Side-chain replacements in a minibinder against a Penicillium hemerythrin-like protein

The target was a hemerythrin-like domain-containing protein from Penicillium, possibly a single domain of it. Its binding site lay mostly on helices and combined aromatic and aliphatic side chains with charged ones.

Target sequence: MSIKNYLNLCLEFCENLETRHKIEETRIFPYLATRMPAFANQDQLIQQHEVIHKGLERFESHVRNCLRGNTDLRWNEIKDILDALGTTLWEHLDDEVKELGAEQTRKYWSKKDMSRIPM

Starting sequence of the 64-residue binder: MDRKELIEEDKRLYKRFKKSSSNAEWEEYFGIKYYYTIQLFNRFIFLILLDVAYNDGKLIFIEQ

A model of the two together, with the target as the first chain:
Amino acid sequence: MSIKNYLNLCLEFCENLETRHKIEETRIFPYLATRMPAFANQDQLIQQHEVIHKGLERFESHVRNCLRGNTDLRWNEIKDILDALGTTLWEHLDDEVKELGAEQTRKYWSKKDMSRIPM
Amino acid sequence: MDRKELIEEDKRLYKRFKKSSSNAEWEEYFGIKYYYTIQLFNRFIFLILLDVAYNDGKLIFIEQ
């Protein structure tokens, strides 16, 4: 993989994850909140999105500086940024699996109801 | 988090995802199934980015 292709993949990752979180906050979580108390207010999932957003801003800014030639690419700096981001990202994925697993969704939604969730 | 820790977290998350989706009734919940598929894809891309960074620009360990 070329360095330029790697840096473009980094930007795609940032964009895709930000877009996913926006869809969750504007469409998915509000729909789930109509029946599920865990989604009714500012829960830990939304707070984790804010932390991840700041990490993605740091990552995107660094990658763009490398692409523009404003800084040299240093792999240890990329490692540090990704390590910091990964800590919250894994915690967030764990919490989503817990809150959106079959055990929890079964309490509030039928199969028909689940087909209408805006994914 | 170092590389070994990330691989173990990936295995743990996959096991939880598989447990959550193994119920026949659950497999028909297309919204939740696709939601977890998207999360697994984002995790896989992140692991690629990390693998390349830890190997100074070479993609090595994610293929093992």

The starting binder engaged the site chiefly through its third helix, which reached from target L100 past W90 to Y6. Each variant was made from the template, meaning the best design so far, and compared with it. All structures and outcomes were model predictions, and experiments might show otherwise.

The first variant combined Y35→D, I38→L and L47→D in the third helix. Y35 had hydrogen-bonded to target E24 and E96, while I38 and L47 had rested on target R20 and W90, respectively. With these replacements, the binder's predicted hold loosened. No reliable pose emerged, although placing aspartates near acidic and nonpolar surfaces was a plausible cause.

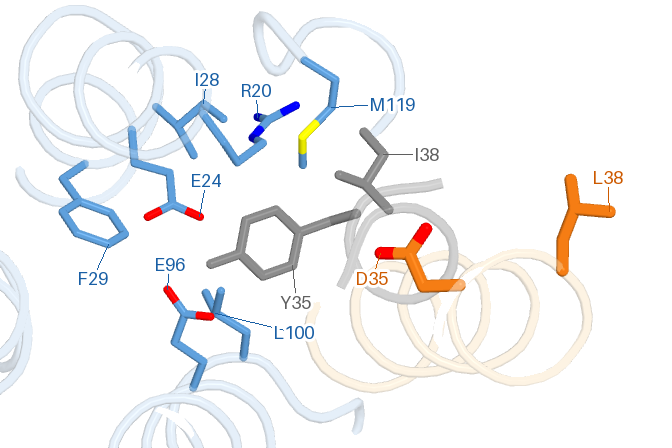
Y35→D and I38→L overlaid on the template's pose near target R20, E24 and E96, with old side chains gray, new ones orange and target residues blue. These views use one predicted model apiece and draw its polar contacts as dashes; the text counts only contacts that most of the models share.

Next came Y35→F, L50→M and Y54→D. Y35 had met target E24, E96 and L100, L50 had touched target L82, and Y54 had lain against target K79 while hydrogen-bonding to D83. Modelled binding appeared enhanced, and this variant became the template. F35 kept its neighbours without hydrogen bonds and added target M119, M50 reached target D83, and D54 formed a salt bridge with target K79. Binder M1 also gained backbone hydrogen bonds to target D83 and T87. Any of these changes could have contributed.

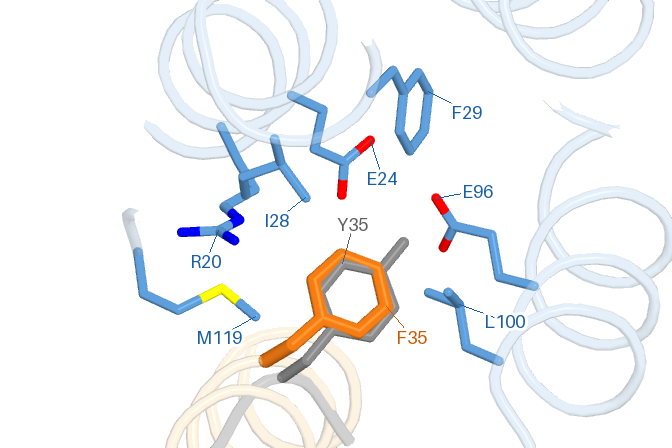
Y35→F among target E24, E96, L100 and M119.

Y36→F removed a third-helix hydroxyl that had hydrogen-bonded to the target backbone at V97, L100 and G101. The variant was predicted to outperform the template and was carried forward. F36 lay against target E96, V97 and L100, suggesting that ring packing mattered more here than a hydroxyl, which is costly to remove from water.

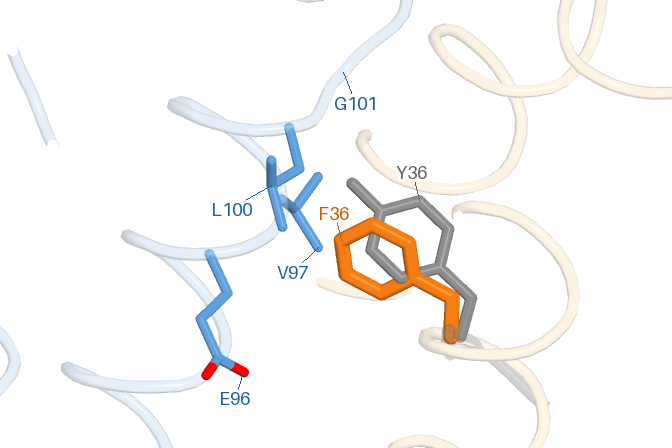
Y36→F beside target E96, V97, L100 and G101.

A24→Y enlarged a second-helix residue with no lasting target contact. The computed hold loosened greatly. Y24 found no steady partner either, and binder D10 lost target W90, but the contacts did not explain so large an effect.

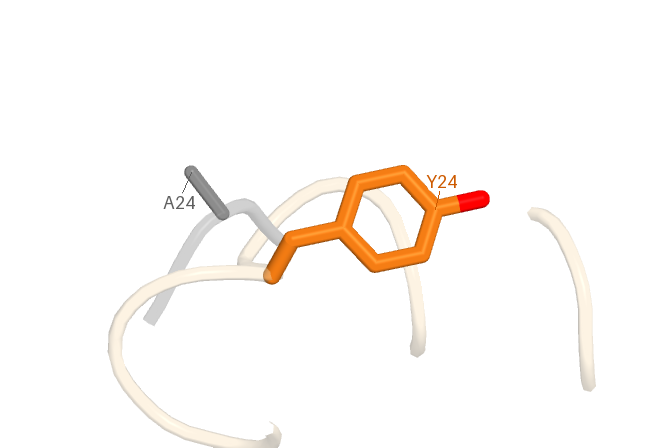
A24→Y, with no target residue near enough to draw.

M50→Q altered the third-helix side chain resting on target L82. In its presence, predicted binding appeared diminished. Q50 still touched target L82 and hydrogen-bonded to D83, but binder M1 lost its bonds to target D83 and T87. A nonpolar side chain probably suited this spot better.

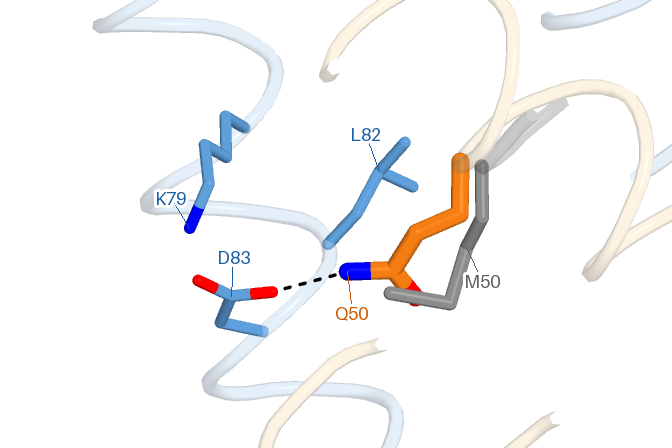
M50→Q near target K79, L82 and D83.

S20→R lengthened a first-helix residue that had only grazed target V97, G101 and A102. The variant performed far worse than the template in the predictions. The arginine hydrogen-bonded to the backbone of target K98, while binder D10 lost its hydrogen bond to target W90 and binder L13 its packing there. The added bulk may have displaced the helix.

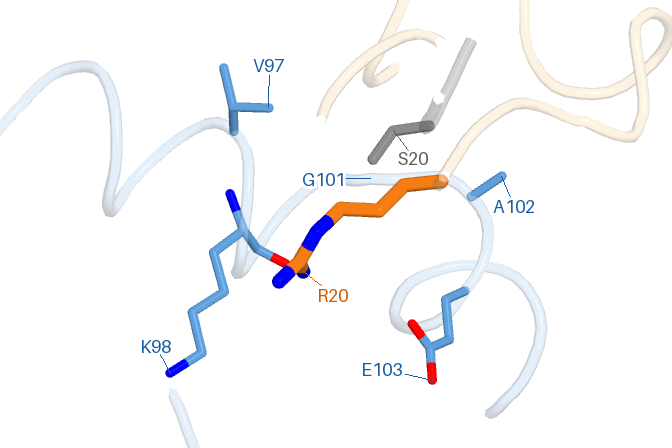
S20→R near target V97, K98, G101 and A102.

F17→L in the first helix was combined with F35→Y and A53→I in the third. F17 had touched target V97, F35 target E24, I28, E96 and L100, and A53 target I78. The modelled hold loosened sharply. With no dependable pose, crowding at 53, reduced packing at 17 and the restored hydroxyl all remained possible causes.

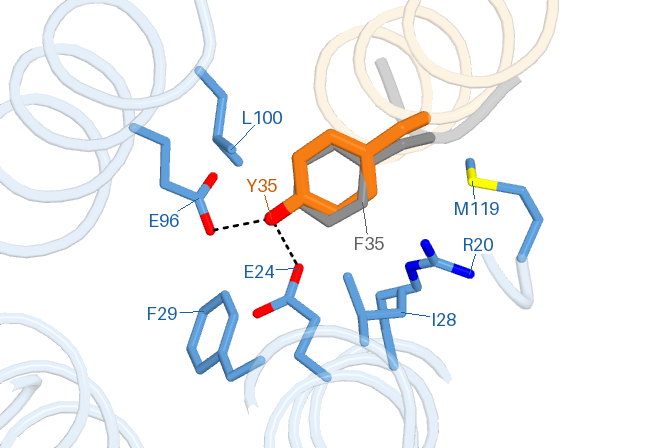
F35→Y among target E24, I28, E96 and L100.

Y29→S, M50→L and D54→K changed residues lying against target K111, L82 and K79, respectively. Predicted binding appeared greatly diminished. S29, in a loop, merely brushed target M114 and S115, while L50 and K54 kept their partners. Losing the ring and setting lysine beside lysine may both have been costly.

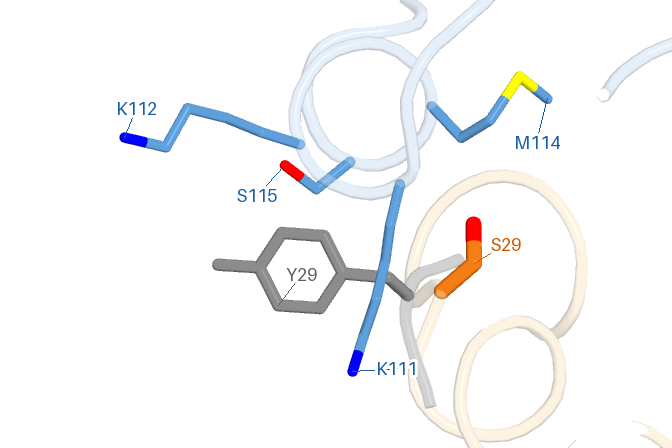
Y29→S near target K111, M114 and S115.

R12→K was paired with F46→A. R12, in the first helix, had no stable partner, whereas F46, in the third, had nestled among target F13, L82, L85, G86, L89 and W90. The variant was predicted to fare far worse than the template. K12 stayed unengaged and A46 reached only target F13 and W90. An emptied hydrophobic pocket was the likelier explanation, though neither replacement was tested alone.

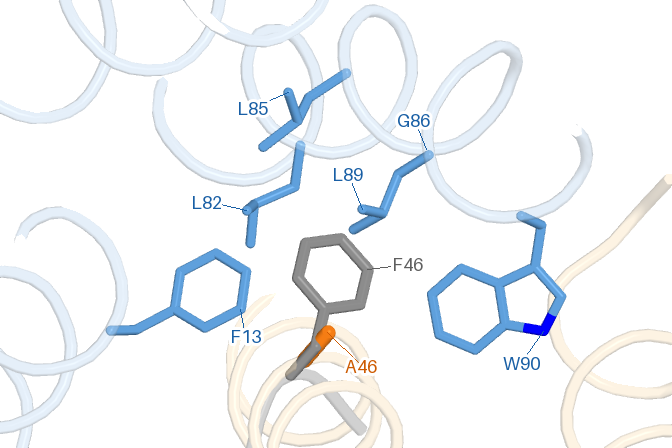
F46→A among target F13, L82, L85, L89 and W90.

I32→F placed a ring in the third helix where isoleucine had met target L100, T105, M114 and I117. The predicted hold loosened. F32 exchanged target I117 for M119 and kept the rest, so the branched side chain may simply have fitted better.

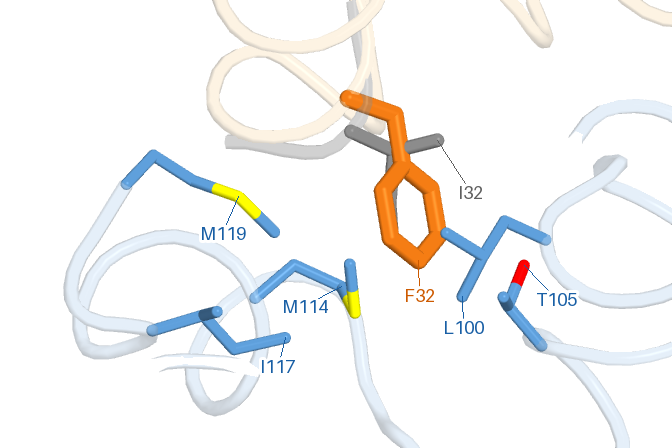
I32→F among target L100, T105, M114, I117 and M119.

D10→E, Y29→I and F36→Q came together. First-helix D10 had hydrogen-bonded to target W90, Y29 had touched target K111, and F36 had covered target E96, V97 and L100. Computed binding appeared much diminished. E10 touched target W90 without the hydrogen bond, and neither I29 nor Q36 held a steady contact, suggesting losses at several places.

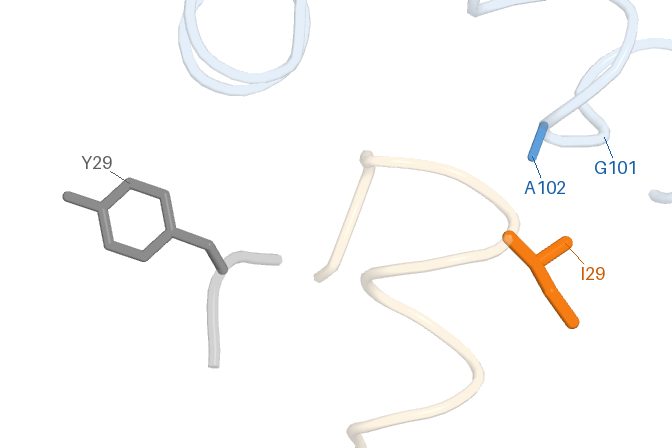
Y29→I near target G101 and A102, with the template overlaid on the new pose.

E25→D and A53→S altered a second-helix residue just within reach of target K111 and a third-helix residue against target I78. The modelled variant fell far below the template. D25 formed a salt bridge with target K111 and S53 added target K79, but binder D10 lost target W90. A hydroxyl beside isoleucine, or the lower helix propensity of both new residues, may have outweighed the gains.

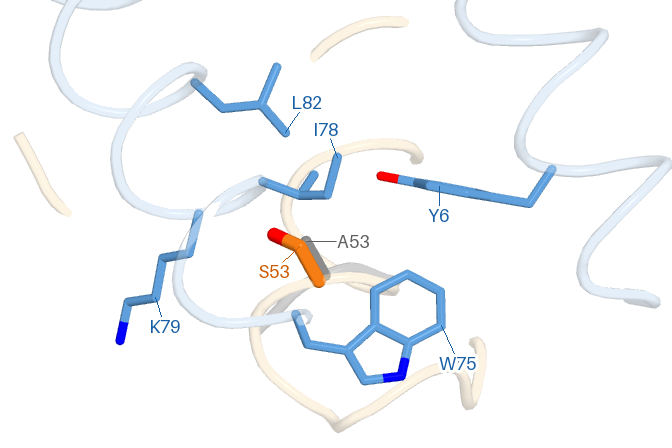
A53→S near target W75, I78 and K79.

D2→T accompanied V52→S. Near the binder's amino terminus, D2 had scarcely met target D83, while third-helix V52 had rested on target Y6 and W75. The computed hold loosened. T2 had no regular partner and S52 retained only target Y6, consistent with a loss of hydrophobic cover, although the two effects were not separated.

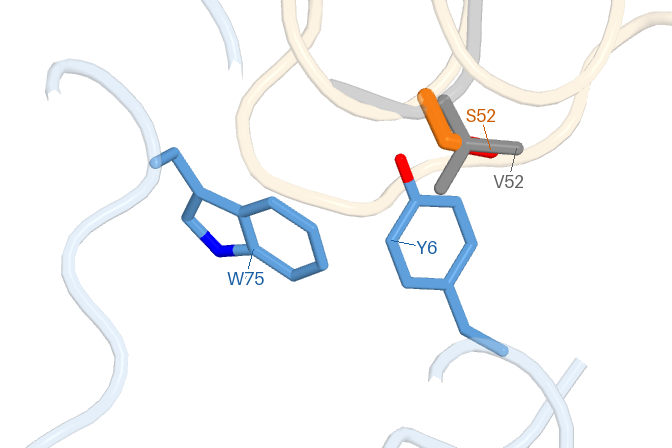
V52→S beside target Y6 and W75.

L49→R and V52→A changed the same end of the third helix. L49 had sat among target Y6, L9, C10, F13 and F59, and V52 against target Y6 and W75. In their presence, predicted binding appeared severely diminished. The binder could not be placed reliably, plausibly because this nonpolar pocket could not accommodate a charge, though the smaller alanine may have contributed.

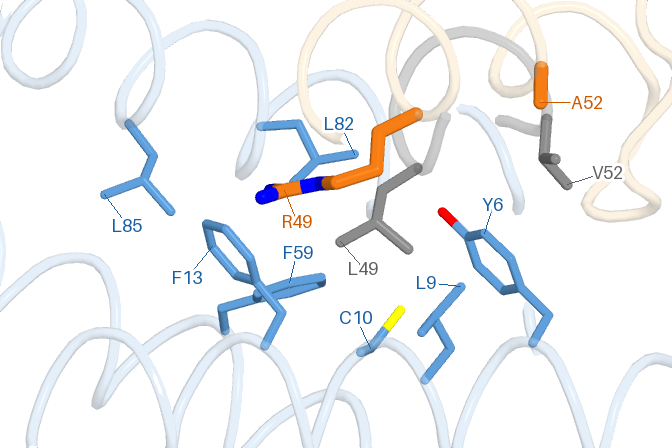
L49→R and V52→A overlaid on the template's pose near target Y6, L9, C10, F13 and F59.

R12→E and L13→P both fell in the first helix, where R12 had been unengaged and L13 had contacted target W90, L93, D94 and V97. The variant was predicted to perform far worse than the template. Neither new residue made lasting contact. Proline probably disrupted both the helix and its packing, but the charge reversal could also have mattered.

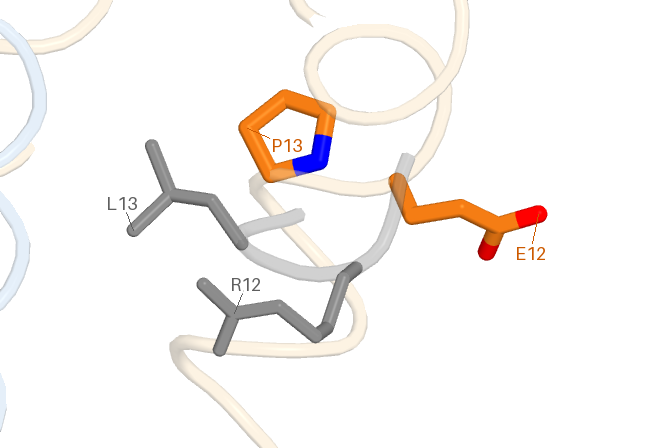
L13→P and R12→E, with the template overlaid on the new pose and no target residue near enough to draw.

R43→E reversed the charge of a third-helix residue lying on target W90. The modelled hold loosened greatly. E43 still touched that ring, but binder M1 lost target D83 and T87. Glutamate was probably a poorer match than arginine for an aromatic surface close to acidic target D94.

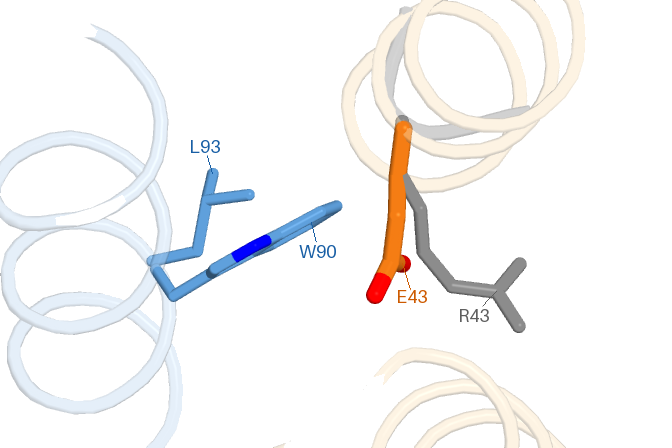
R43→E beside target W90 and L93.

L13→F was combined with D54→Y. L13 had met target W90, L93, D94 and V97, and D54 target K79. Predicted binding appeared enhanced, and both replacements were kept. Binder F13 retained the same neighbours, perhaps covering them more fully, while Y54 touched target K79 and recovered its hydrogen bond to target D83. Neither could be credited alone.

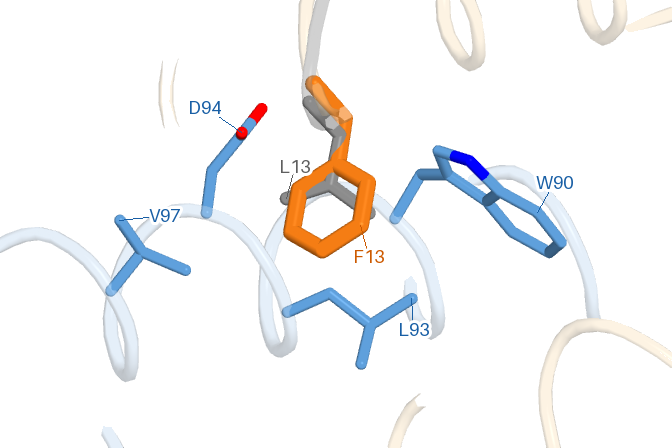
L13→F against target W90, L93, D94 and V97.

This last variant was the best overall and was predicted to bind far better than the starting design. It carried L13→F, Y35→F, Y36→F and L50→M, with position 54 back at tyrosine.

Final sequence: MDRKELIEEDKRFYKRFKKSSSNAEWEEYFGIKYFFTIQLFNRFIFLILMDVAYNDGKLIFIEQ

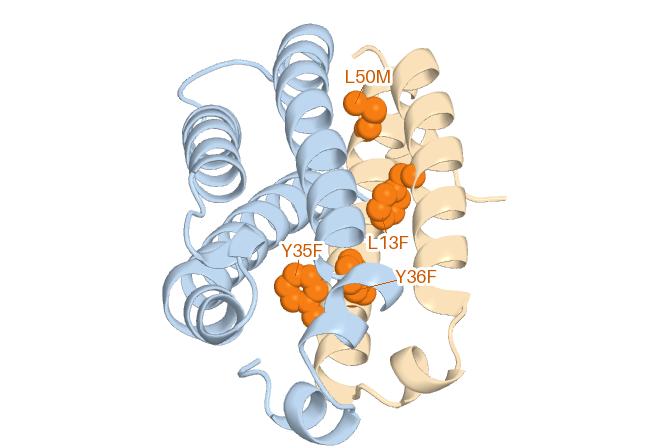
The final complex, with the target pale blue, the binder pale orange and side chains that differ from the start as orange spheres.

Taken together, the predictions favored a largely hydrophobic third helix, with binder F46 and L49 filling the nonpolar pockets around target F13. Single replacements supported phenylalanine over tyrosine at binder position 36, isoleucine over phenylalanine at 32, methionine over glutamine at 50 and arginine over glutamate at 43. Combined replacements pointed less firmly to phenylalanine at 35, valine at 52, alanine at 53, tyrosine or aspartate at 54 and tyrosine at loop position 29. In the first helix, the favored arrangement set binder D10 and a large nonpolar residue at 13 against target W90.

The predictions disfavored bulky residues at binder positions 20 and 24, despite their slight or absent contacts. They also went against variants that shrank position 46, put proline at 13 or lysine at 54, or introduced charge at 35, 47 or 49. New hydrogen bonds and salt bridges appeared in several poorer variants, so well-fitted nonpolar packing seemed the better guide to predicted binding at this site.